Target, the regulator of ribonuclease activity B domain-containing protein from Paracoccaceae (possibly one domain of it): MSDWDYEHQKAVTALTLKQIAEEGDLDEAVEVTLDLEFLPGDGADAEACAKALTSFGYEVEVQEDGMISASIGGVPLTLDGVWTQEERATKIALTRGYTPDGWGFWEP
Starting binder, a 70-residue minibinder: SLLDRGRPLYVPARQRPFAADGGVLVTPIERIRRDPDDPRIVYVTVWLIVEDPDGRLSVVPIGEFRFRLR

In silico complex, binder last:
């Protein structure tokens, strides 16, 4: 049985945000458009995944190589802000045969 | 990569098995910023998130690298 380790990924996200805050000059009140990326696995259903993500408010693009990108604006650069979106989108994607590839944002 | 599609990637989400022989798990993280004066120039700051055998996480800075986009 293969499970995604949510606790590990949350810890990685927390350390990344702490490091960005310590090294950048970004205000803690900054909101960004968060981009989440997913790779197709066995049994991936692109249409179902895109529909589900869209219904939760993400702007979704199915790439030529089969990846799915999900974007959502107004995300505070805090653990609660980023992790809420990362966790939700990951759960949706995994049930449609997609595996998380990573997340990012362009600094404003 | 997200650079090829015009998007930064700060945090890879792929999970890897724990390294054997009492080793550490290393996840490289990239912070990607555009030059304020030339949007074809990007700076990539790289650090590692290191998990030791007892599960403790730490950050190891690597460096900053400059690239010109086409």
């Amino acid at each position: 049985m293969s499970d995604w380790d949510y606790e590990h990924q949350k810890a990685v996200t927390a350390l990344t945000l702490k490091q960005i805050a310590e090294e950048g000059d970004l205000d803690e009140a900054v909101e960004v458009t968060l981009d989440l990326e997913f790779l197709p696995g066995d049994g991936a259903d692109a249409e179902a995944c895109a529909k589900a993500l869209t219904s939760f408010g993400y702007e979704v693009e199915v790439q030529e190589d089969g990846m799915i990108s999900a974007s959502i604006g107004g995300v505070p650069l805090t653990l609660d802000g980023v992790w809420t979106q990362e966790e939700r989108a990951t759960k949706i994607a995994l049930t449609r045969g997609y595996t998380p590839d990573g997340w990012g944002f362009w600094e404003p | 990569s997200l650079l090829d599609r015009g998007r930064p990637l700060y945090v890879p989400a792929r999970q890897r098995p724990f390294a054997a022989d009492g080793g550490v798990l290393v996840t490289p993280i990239e912070r990607i910023r555009r030059d304020p004066d030339d949007p074809r120039i990007v700076y990539v700051t790289v650090w590692l998130i290191v998990e030791d055998p007892d599960g403790r996480l730490s950050v190891v800075p690597i460096g900053e690298f400059r690239f010109r986009l086409r």

The site on the target combines two surfaces. One is helical and runs from H8 to E23, with A11, V12, L15 and T16 offering a largely nonpolar face and Q9, Q19 and E23 a polar one. The other is the strand segment T99 to W106, rich in aromatic residues (W103, F105, W106), with the acidic residues D25, E37, D101 and E107 close by. In the starting binder, the first strand (P8, L9, V11) lies against W103, F105 and W106, while I29, I49, L57 and V59 from the other strands cover the helices. R5, R7, R14 and R31 form salt bridges with D65, E37, D101 and E107.

Every structure and every outcome below is computed; none comes from a binding measurement. Each candidate is compared with the incumbent, the best design up to that point.

Under I29L + I49F, the predicted affinity of this binder moves downward. In the incumbent, the strand residues I29 and I49 sit against the target's T16 and against V12 and L15, respectively. Neither replacement is placed reliably by the model, so the contacts do not explain the loss, and the two substitutions cannot be separated. The starting binder remains the incumbent.

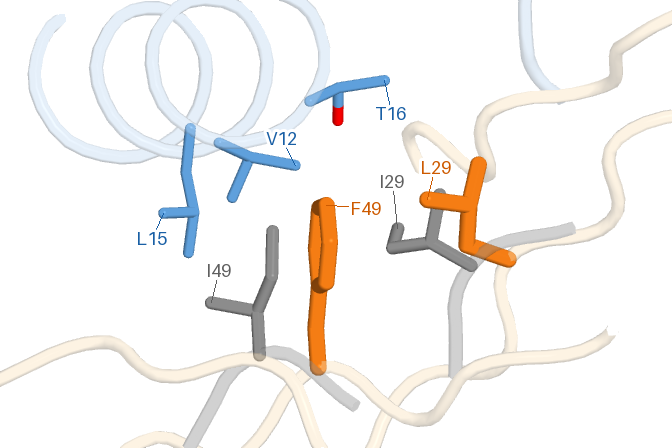
I29L and I49F near target residues V12, L15 and T16, with the old side chains in gray, the new ones in orange and the target in blue. Throughout, dashed lines are the polar contacts of just the one model drawn; a bond that most other predictions lack is treated as absent in the text.

L2A + R5K + I32W vs. the incumbent (predicted binding): a tie. R5, in the N-terminal loop, gives up its salt bridge with the target's D65, and K5 only grazes W106. L2 and A2 both lack a lasting contact, and W32 merely brushes E107. The R5 salt bridge may therefore contribute little, unless another substitution offsets its loss. The incumbent is unchanged.

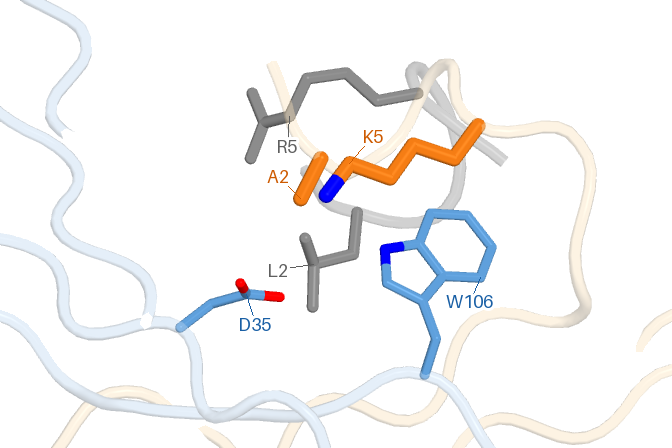
L2A and R5K, with the old binder laid onto the new pose, near target residues D35 and W106.

In simulations of the complex, the Y10F + V59K variant is predicted to bind less favorably than the incumbent. Y10, on the first strand, lightly touches the target's W103 and G104; V59, on the fourth, rests against L15 and Q19. Neither new side chain is placed with confidence. A charged lysine is probably a poor partner for the nonpolar L15, though Y10F may share the blame. The incumbent stays.

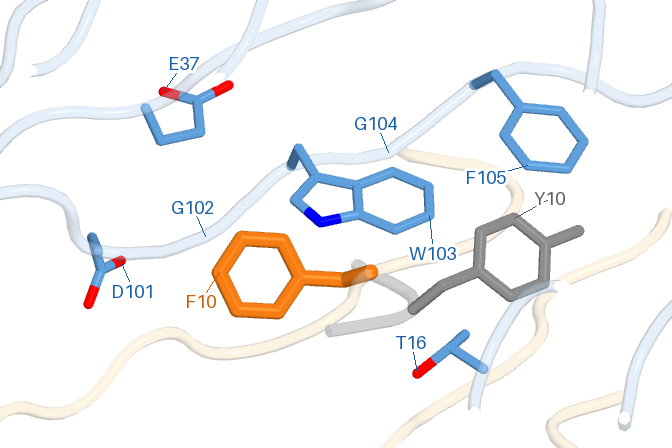
Y10F near target residues T16, E37, D101, G102, W103, G104 and F105.

The short version for S58M: likely no change in predicted binding. S58 is on the fourth strand, at the margin of the interface, where it makes only slight contact with the target's L15. M58 does the same, so the longer nonpolar side chain seems to find nothing more to cover. The incumbent is kept.

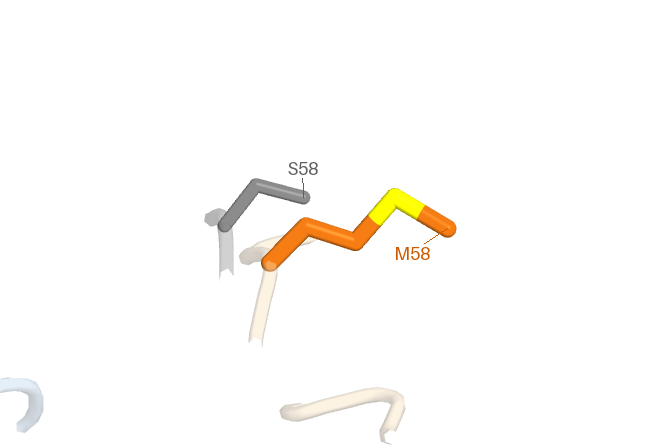
S58M, with no target residue close enough to be drawn.

Predicted interface score for V11R against the target: likely far better than that of the incumbent. V11, on the first strand, lies against T16 and W103 and pairs with W103 through the backbone. R11 keeps only light contact with W103 and G104, but the whole pose shifts. R7 now reaches P108, P8 pairs with E107 through the backbone, and Y10 meets E107, while P8 loses F105, A13 loses W4 and I49 loses V12. The improvement may owe more to this new seating than to R11's own few contacts. V11R is carried forward as the new incumbent.

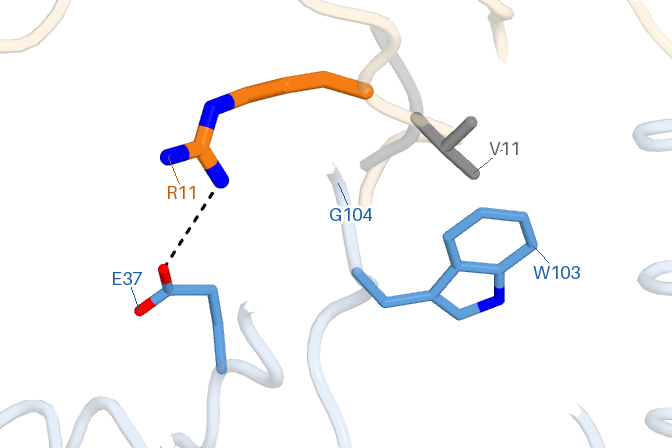
V11R, with the old binder laid onto the new pose, near target residues E37, W103 and G104.

Under P8F + R11I + I49V, the predicted affinity of this binder moves downward. F8 trades P8's pairing with E107 for contact with F105 and W106. I11 lies against T16 and W103 and restores the backbone pairing with W103, and V49 exchanges L15 and T16 for V12. The pose shifts again: Q15 gains D5, while Y10 loses I20 and F105. One plausible cost is the arginine's positive charge at this acidic site, but three substitutions changed together. The incumbent holds.

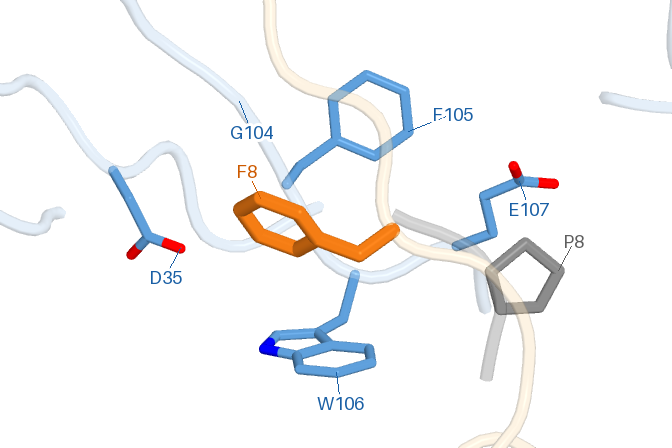
P8F near target residues D35, G104, F105, W106 and E107.

V59Y vs. the incumbent (predicted binding): a large advantage to the incumbent. V59 touches L15 and Q19 of the target; Y59 stays with Q19, adding a hydrogen bond to it, but leaves L15. The pose moves, and at the far end R7 loses P108 and P8 loses E107. As the only substitution, V59Y carries the whole predicted loss, perhaps because tyrosine is too large for this spot. V59 is retained.

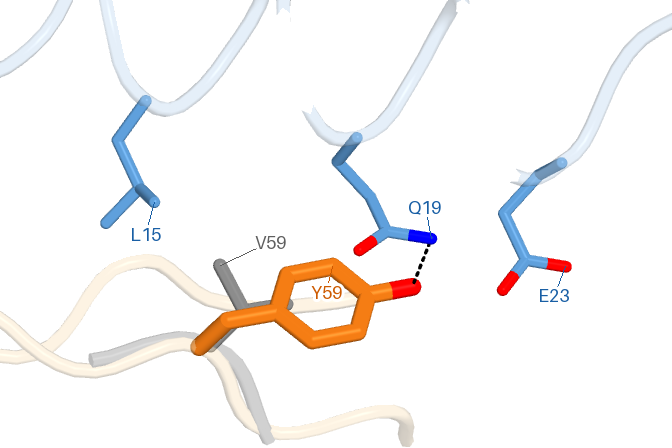
V59Y near target residues L15, Q19 and E23.

In simulations of the complex, the L3Y + R31E variant is predicted to bind far less favorably than the incumbent. R31, on the second strand, forms salt bridges with the target's D25 and E107. E31 reverses that charge and would be expected to repel both acids; the model gives it no reliable position. L3 has no lasting contact, and Y3 is equally uncertain, so the charge reversal is the likelier cause, though not an isolated one. The incumbent stays.

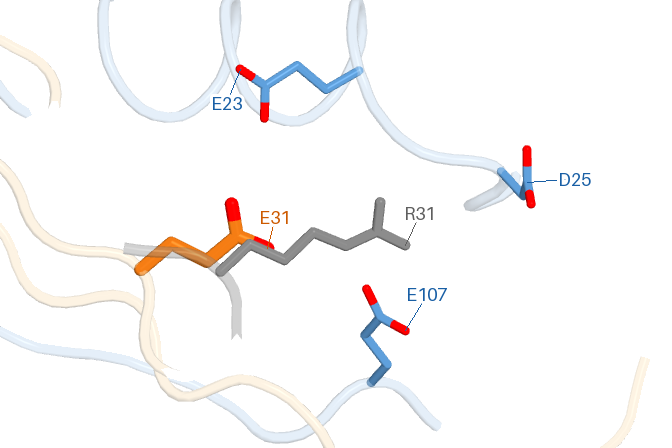
R31E near target residues E23, D25 and E107.

The short version for P8F + L9W + Q15R: likely better predicted binding. On the first strand, P8 gives up its contacts with E107, and F8 lies against G104, F105 and W106. L9 touches those same three residues, whereas W9 reaches I20, E23, F105 and E107, pairs with F105 through the backbone and hydrogen-bonds to E107. In the loop, R15 brushes H8, where Q15 had no steady partner. Y10 moves from I20 and F105 to G102 and W103. Large aromatic side chains plausibly suit this aromatic patch, though the three substitutions are not separated. All three are carried forward in the new incumbent, alongside R11.

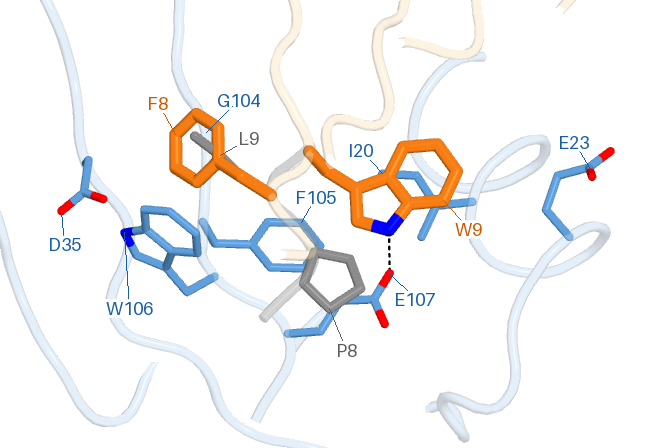
P8F and L9W near target residues I20, E23, D35, G104, F105, W106 and E107.

Predicted interface score for W9P + R11V + P12W against the target: likely worse than that of the incumbent. In the incumbent, R11 touches V12, T16 and W103, hydrogen-bonds to T13, forms a salt bridge with E86 and pairs with W103 through the backbone. V11 instead takes up W9's former neighbors I20, F105 and E107, and P9 keeps only E107. W12 gains E37, D101, G102 and W103, where P12 had slight contact with D101 and G102. These gains apparently do not repay the lost tryptophan and arginine interactions. The incumbent remains.

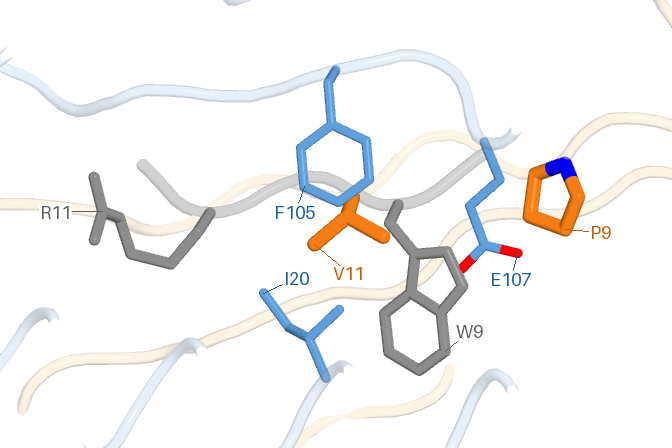
W9P and R11V, with the old binder laid onto the new pose, near target residues I20, F105 and E107.

Under R11K + A13K, the predicted affinity of this binder moves downward. K11 keeps the positive charge but loses every R11 contact, including the E86 salt bridge, and only skims E37, D101 and G102. In the neighboring loop, A13 sits on D101 and pairs with its backbone; K13 moves to H8 instead. Positive charge alone seems not to replace what arginine does here, although K13 may add to the loss. The incumbent is unchanged.

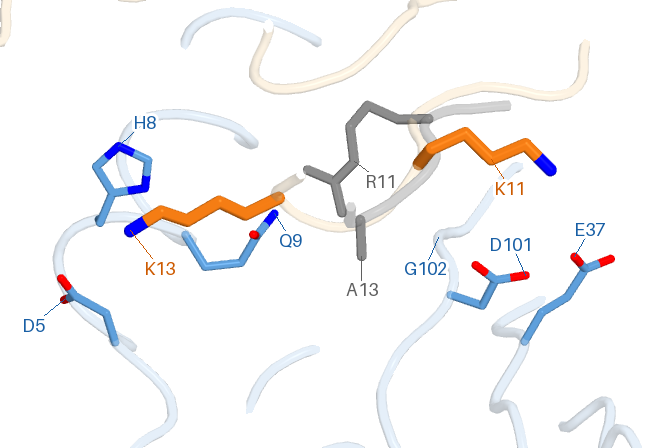
R11K and A13K, with the old binder laid onto the new pose, near target residues D5, H8, Q9, E37, D101 and G102.

V26A + V59I vs. the incumbent (predicted binding): advantage to the variant. On the second strand, V26 touches the target's V12, and A26 gives that up. On the fourth, I59 keeps V59's contacts with L15 and Q19. Elsewhere, R7 gains a salt bridge with D25, and the backbone of A13 gains a hydrogen bond to Q9. Isoleucine's slightly larger nonpolar side chain may suit L15, but the pair is not separated. Both substitutions are carried forward in the new incumbent.

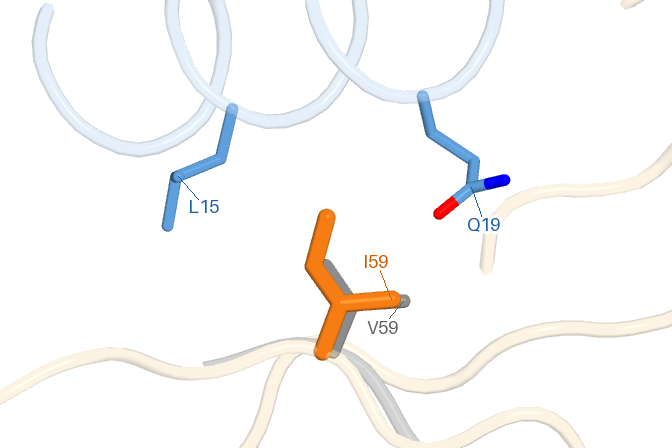
V59I near target residues L15 and Q19.

In simulations of the complex, the R11M + L57H variant is predicted to bind far less favorably than the incumbent. M11 keeps V12, T16 and W103 and the backbone pairing, but loses the hydrogen bond to T13 and the salt bridge with E86. On the fourth strand, L57 covers A11 and L15; H57 keeps L15 and hydrogen-bonds to H8. Methionine has no charge to offer E86, a likely part of the loss, with L57H possibly another. The incumbent stays.

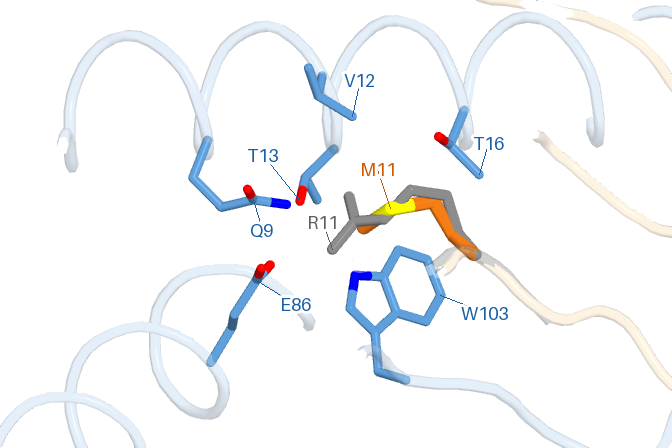
R11M near target residues Q9, V12, T13, T16, E86 and W103.

The short version for A13Y + R14W + R15Y: likely far worse predicted binding. A13 lies against W4, P100 and D101 and makes backbone hydrogen bonds to Q9 and D101; Y13 only grazes Q9. R14 has slight contact with W4, T99 and P100, and R15 rests on H8, but W14 and Y15 hold no steady partner. The loop thus loses nearly all its grip, which fits the result without showing which substitution is responsible. The incumbent is kept.

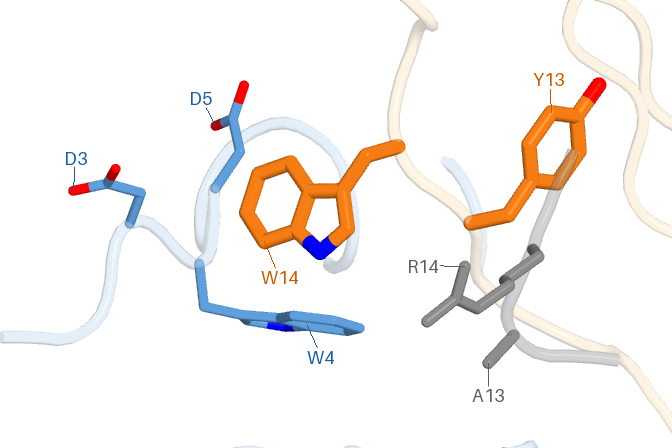
A13Y and R14W, with the old binder laid onto the new pose, near target residues D3, W4 and D5.

Predicted interface score for A13Y + L57P against the target: likely far worse than that of the incumbent. This time Y13 is well engaged, touching W4, Q9, P100, D101 and G102, hydrogen-bonding to E86 and keeping the backbone pairing with D101. P57 retains L15 but not A11, and F8 loses G104 and F105. Proline generally disrupts strands, so L57P is a reasonable suspect, though not a proven one. The incumbent holds.

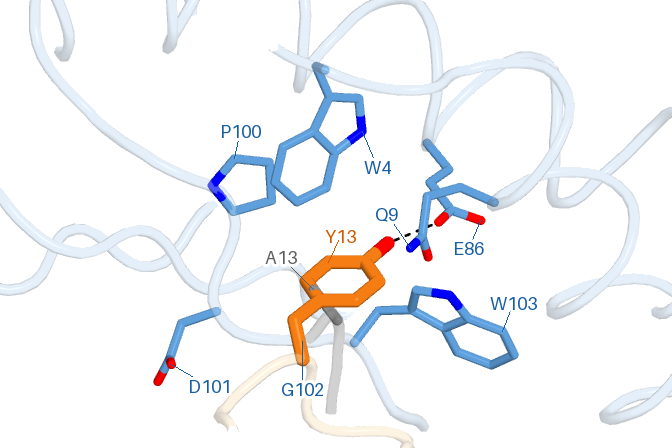
A13Y near target residues W4, Q9, E86, P100, D101, G102 and W103.

Under I49M + E51A, the predicted affinity of this binder moves sharply downward. On the third strand, M49 keeps I49's contacts with V12 and L15 and adds T16, while A51 drops E51's faint touch on H8. The losses lie elsewhere: R7 releases D25, and A13 releases W4 and Q9. The contacts at the substituted positions do not explain so large a drop. The incumbent remains.

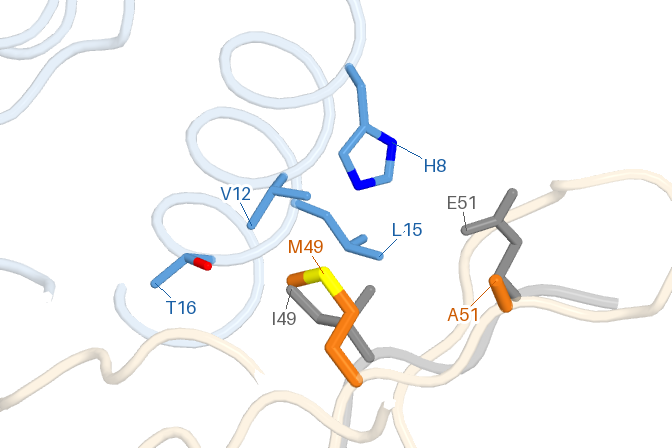
I49M and E51A near target residues H8, V12, L15 and T16.

W47Y + L57I + I59L vs. the incumbent (predicted binding): a large advantage to the incumbent. W47 lies against Q19 and E23; Y47 keeps Q19 and hydrogen-bonds to E23. I57 exchanges L15 for V12 while holding A11, and L59 keeps both of I59's partners. Farther away, R7 loses D25, F8 loses G104 and Y10 loses G102. Most local contacts survive, so they give no clear reason for the loss. The incumbent stays.

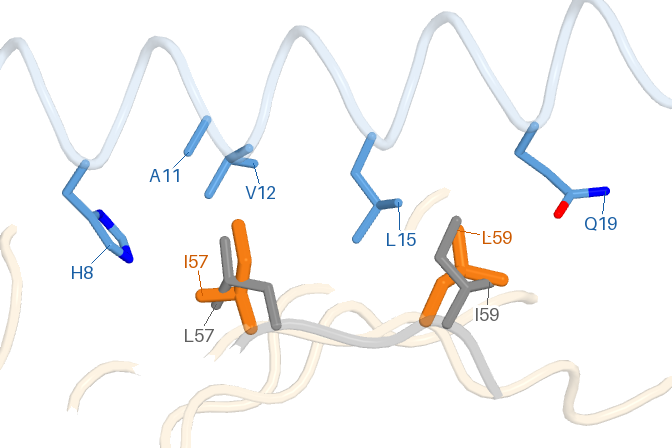
L57I and I59L near target residues H8, A11, V12, L15 and Q19.

In simulations of the complex, the F8L + Y10F + R11L variant is predicted to bind far less favorably than the incumbent. L8 keeps F105 but not G104 or W106. Y10 hydrogen-bonds to the backbone of D101 and touches G102 and W103; F10 keeps only W103. L11 loses the E86 salt bridge and merely skims D101 and G102. Losing an aromatic ring, a hydroxyl and a charge together plausibly weakens the whole strand, but their shares are unknown. The incumbent is unchanged.

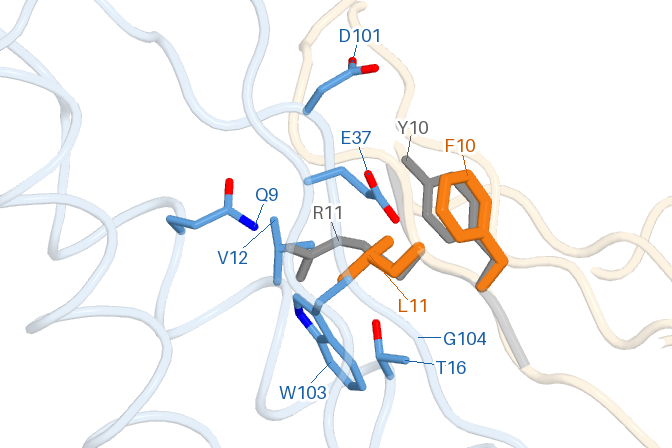
Y10F and R11L near target residues Q9, V12, T16, E37, D101, W103 and G104.

The overall best is therefore the V26A + V59I candidate, which also carries P8F, L9W, V11R and Q15R and is predicted to bind far better than the starting binder.

Best binder: SLLDRGRFWYRPARRRPFAADGGVLATPIERIRRDPDDPRIVYVTVWLIVEDPDGRLSIVPIGEFRFRLR

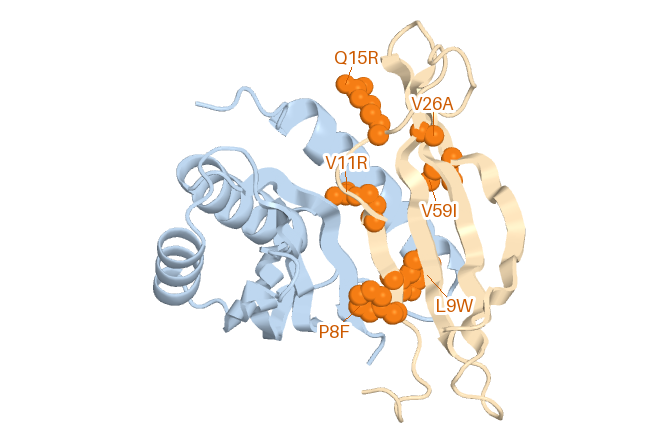
The whole complex, with the target in pale blue, the binder in pale orange and the side chains that differ from the start as orange spheres.

For this target, the predictions favor a first strand that carries much of the interface. Position 11 gives the clearest lesson: arginine brings a large predicted gain on its own, and every candidate that replaces it, whether with lysine or a nonpolar residue, fares worse, though always alongside other substitutions. Aromatic residues at 8 and 9 appear to suit F105, W106 and I20, and tyrosine at 10 adds a polar contact with D101; these rest on combined changes. Arginine at 31 answers the acids D25 and E107, so negative charge is best avoided there. Alanine at 13 fits closely beside W4 and D101, and neither lysine nor tyrosine appears in a successful candidate.

Against the helices, the predictions favor nonpolar side chains at 29, 49, 57 and 59, and tryptophan at 47. Shape seems to matter as well as polarity, since even conservative swaps at these positions occur in losing candidates. At 59, tyrosine is clearly unfavorable by itself, lysine looks unsuitable, and isoleucine is the best supported choice, though it was tried only together with V26A.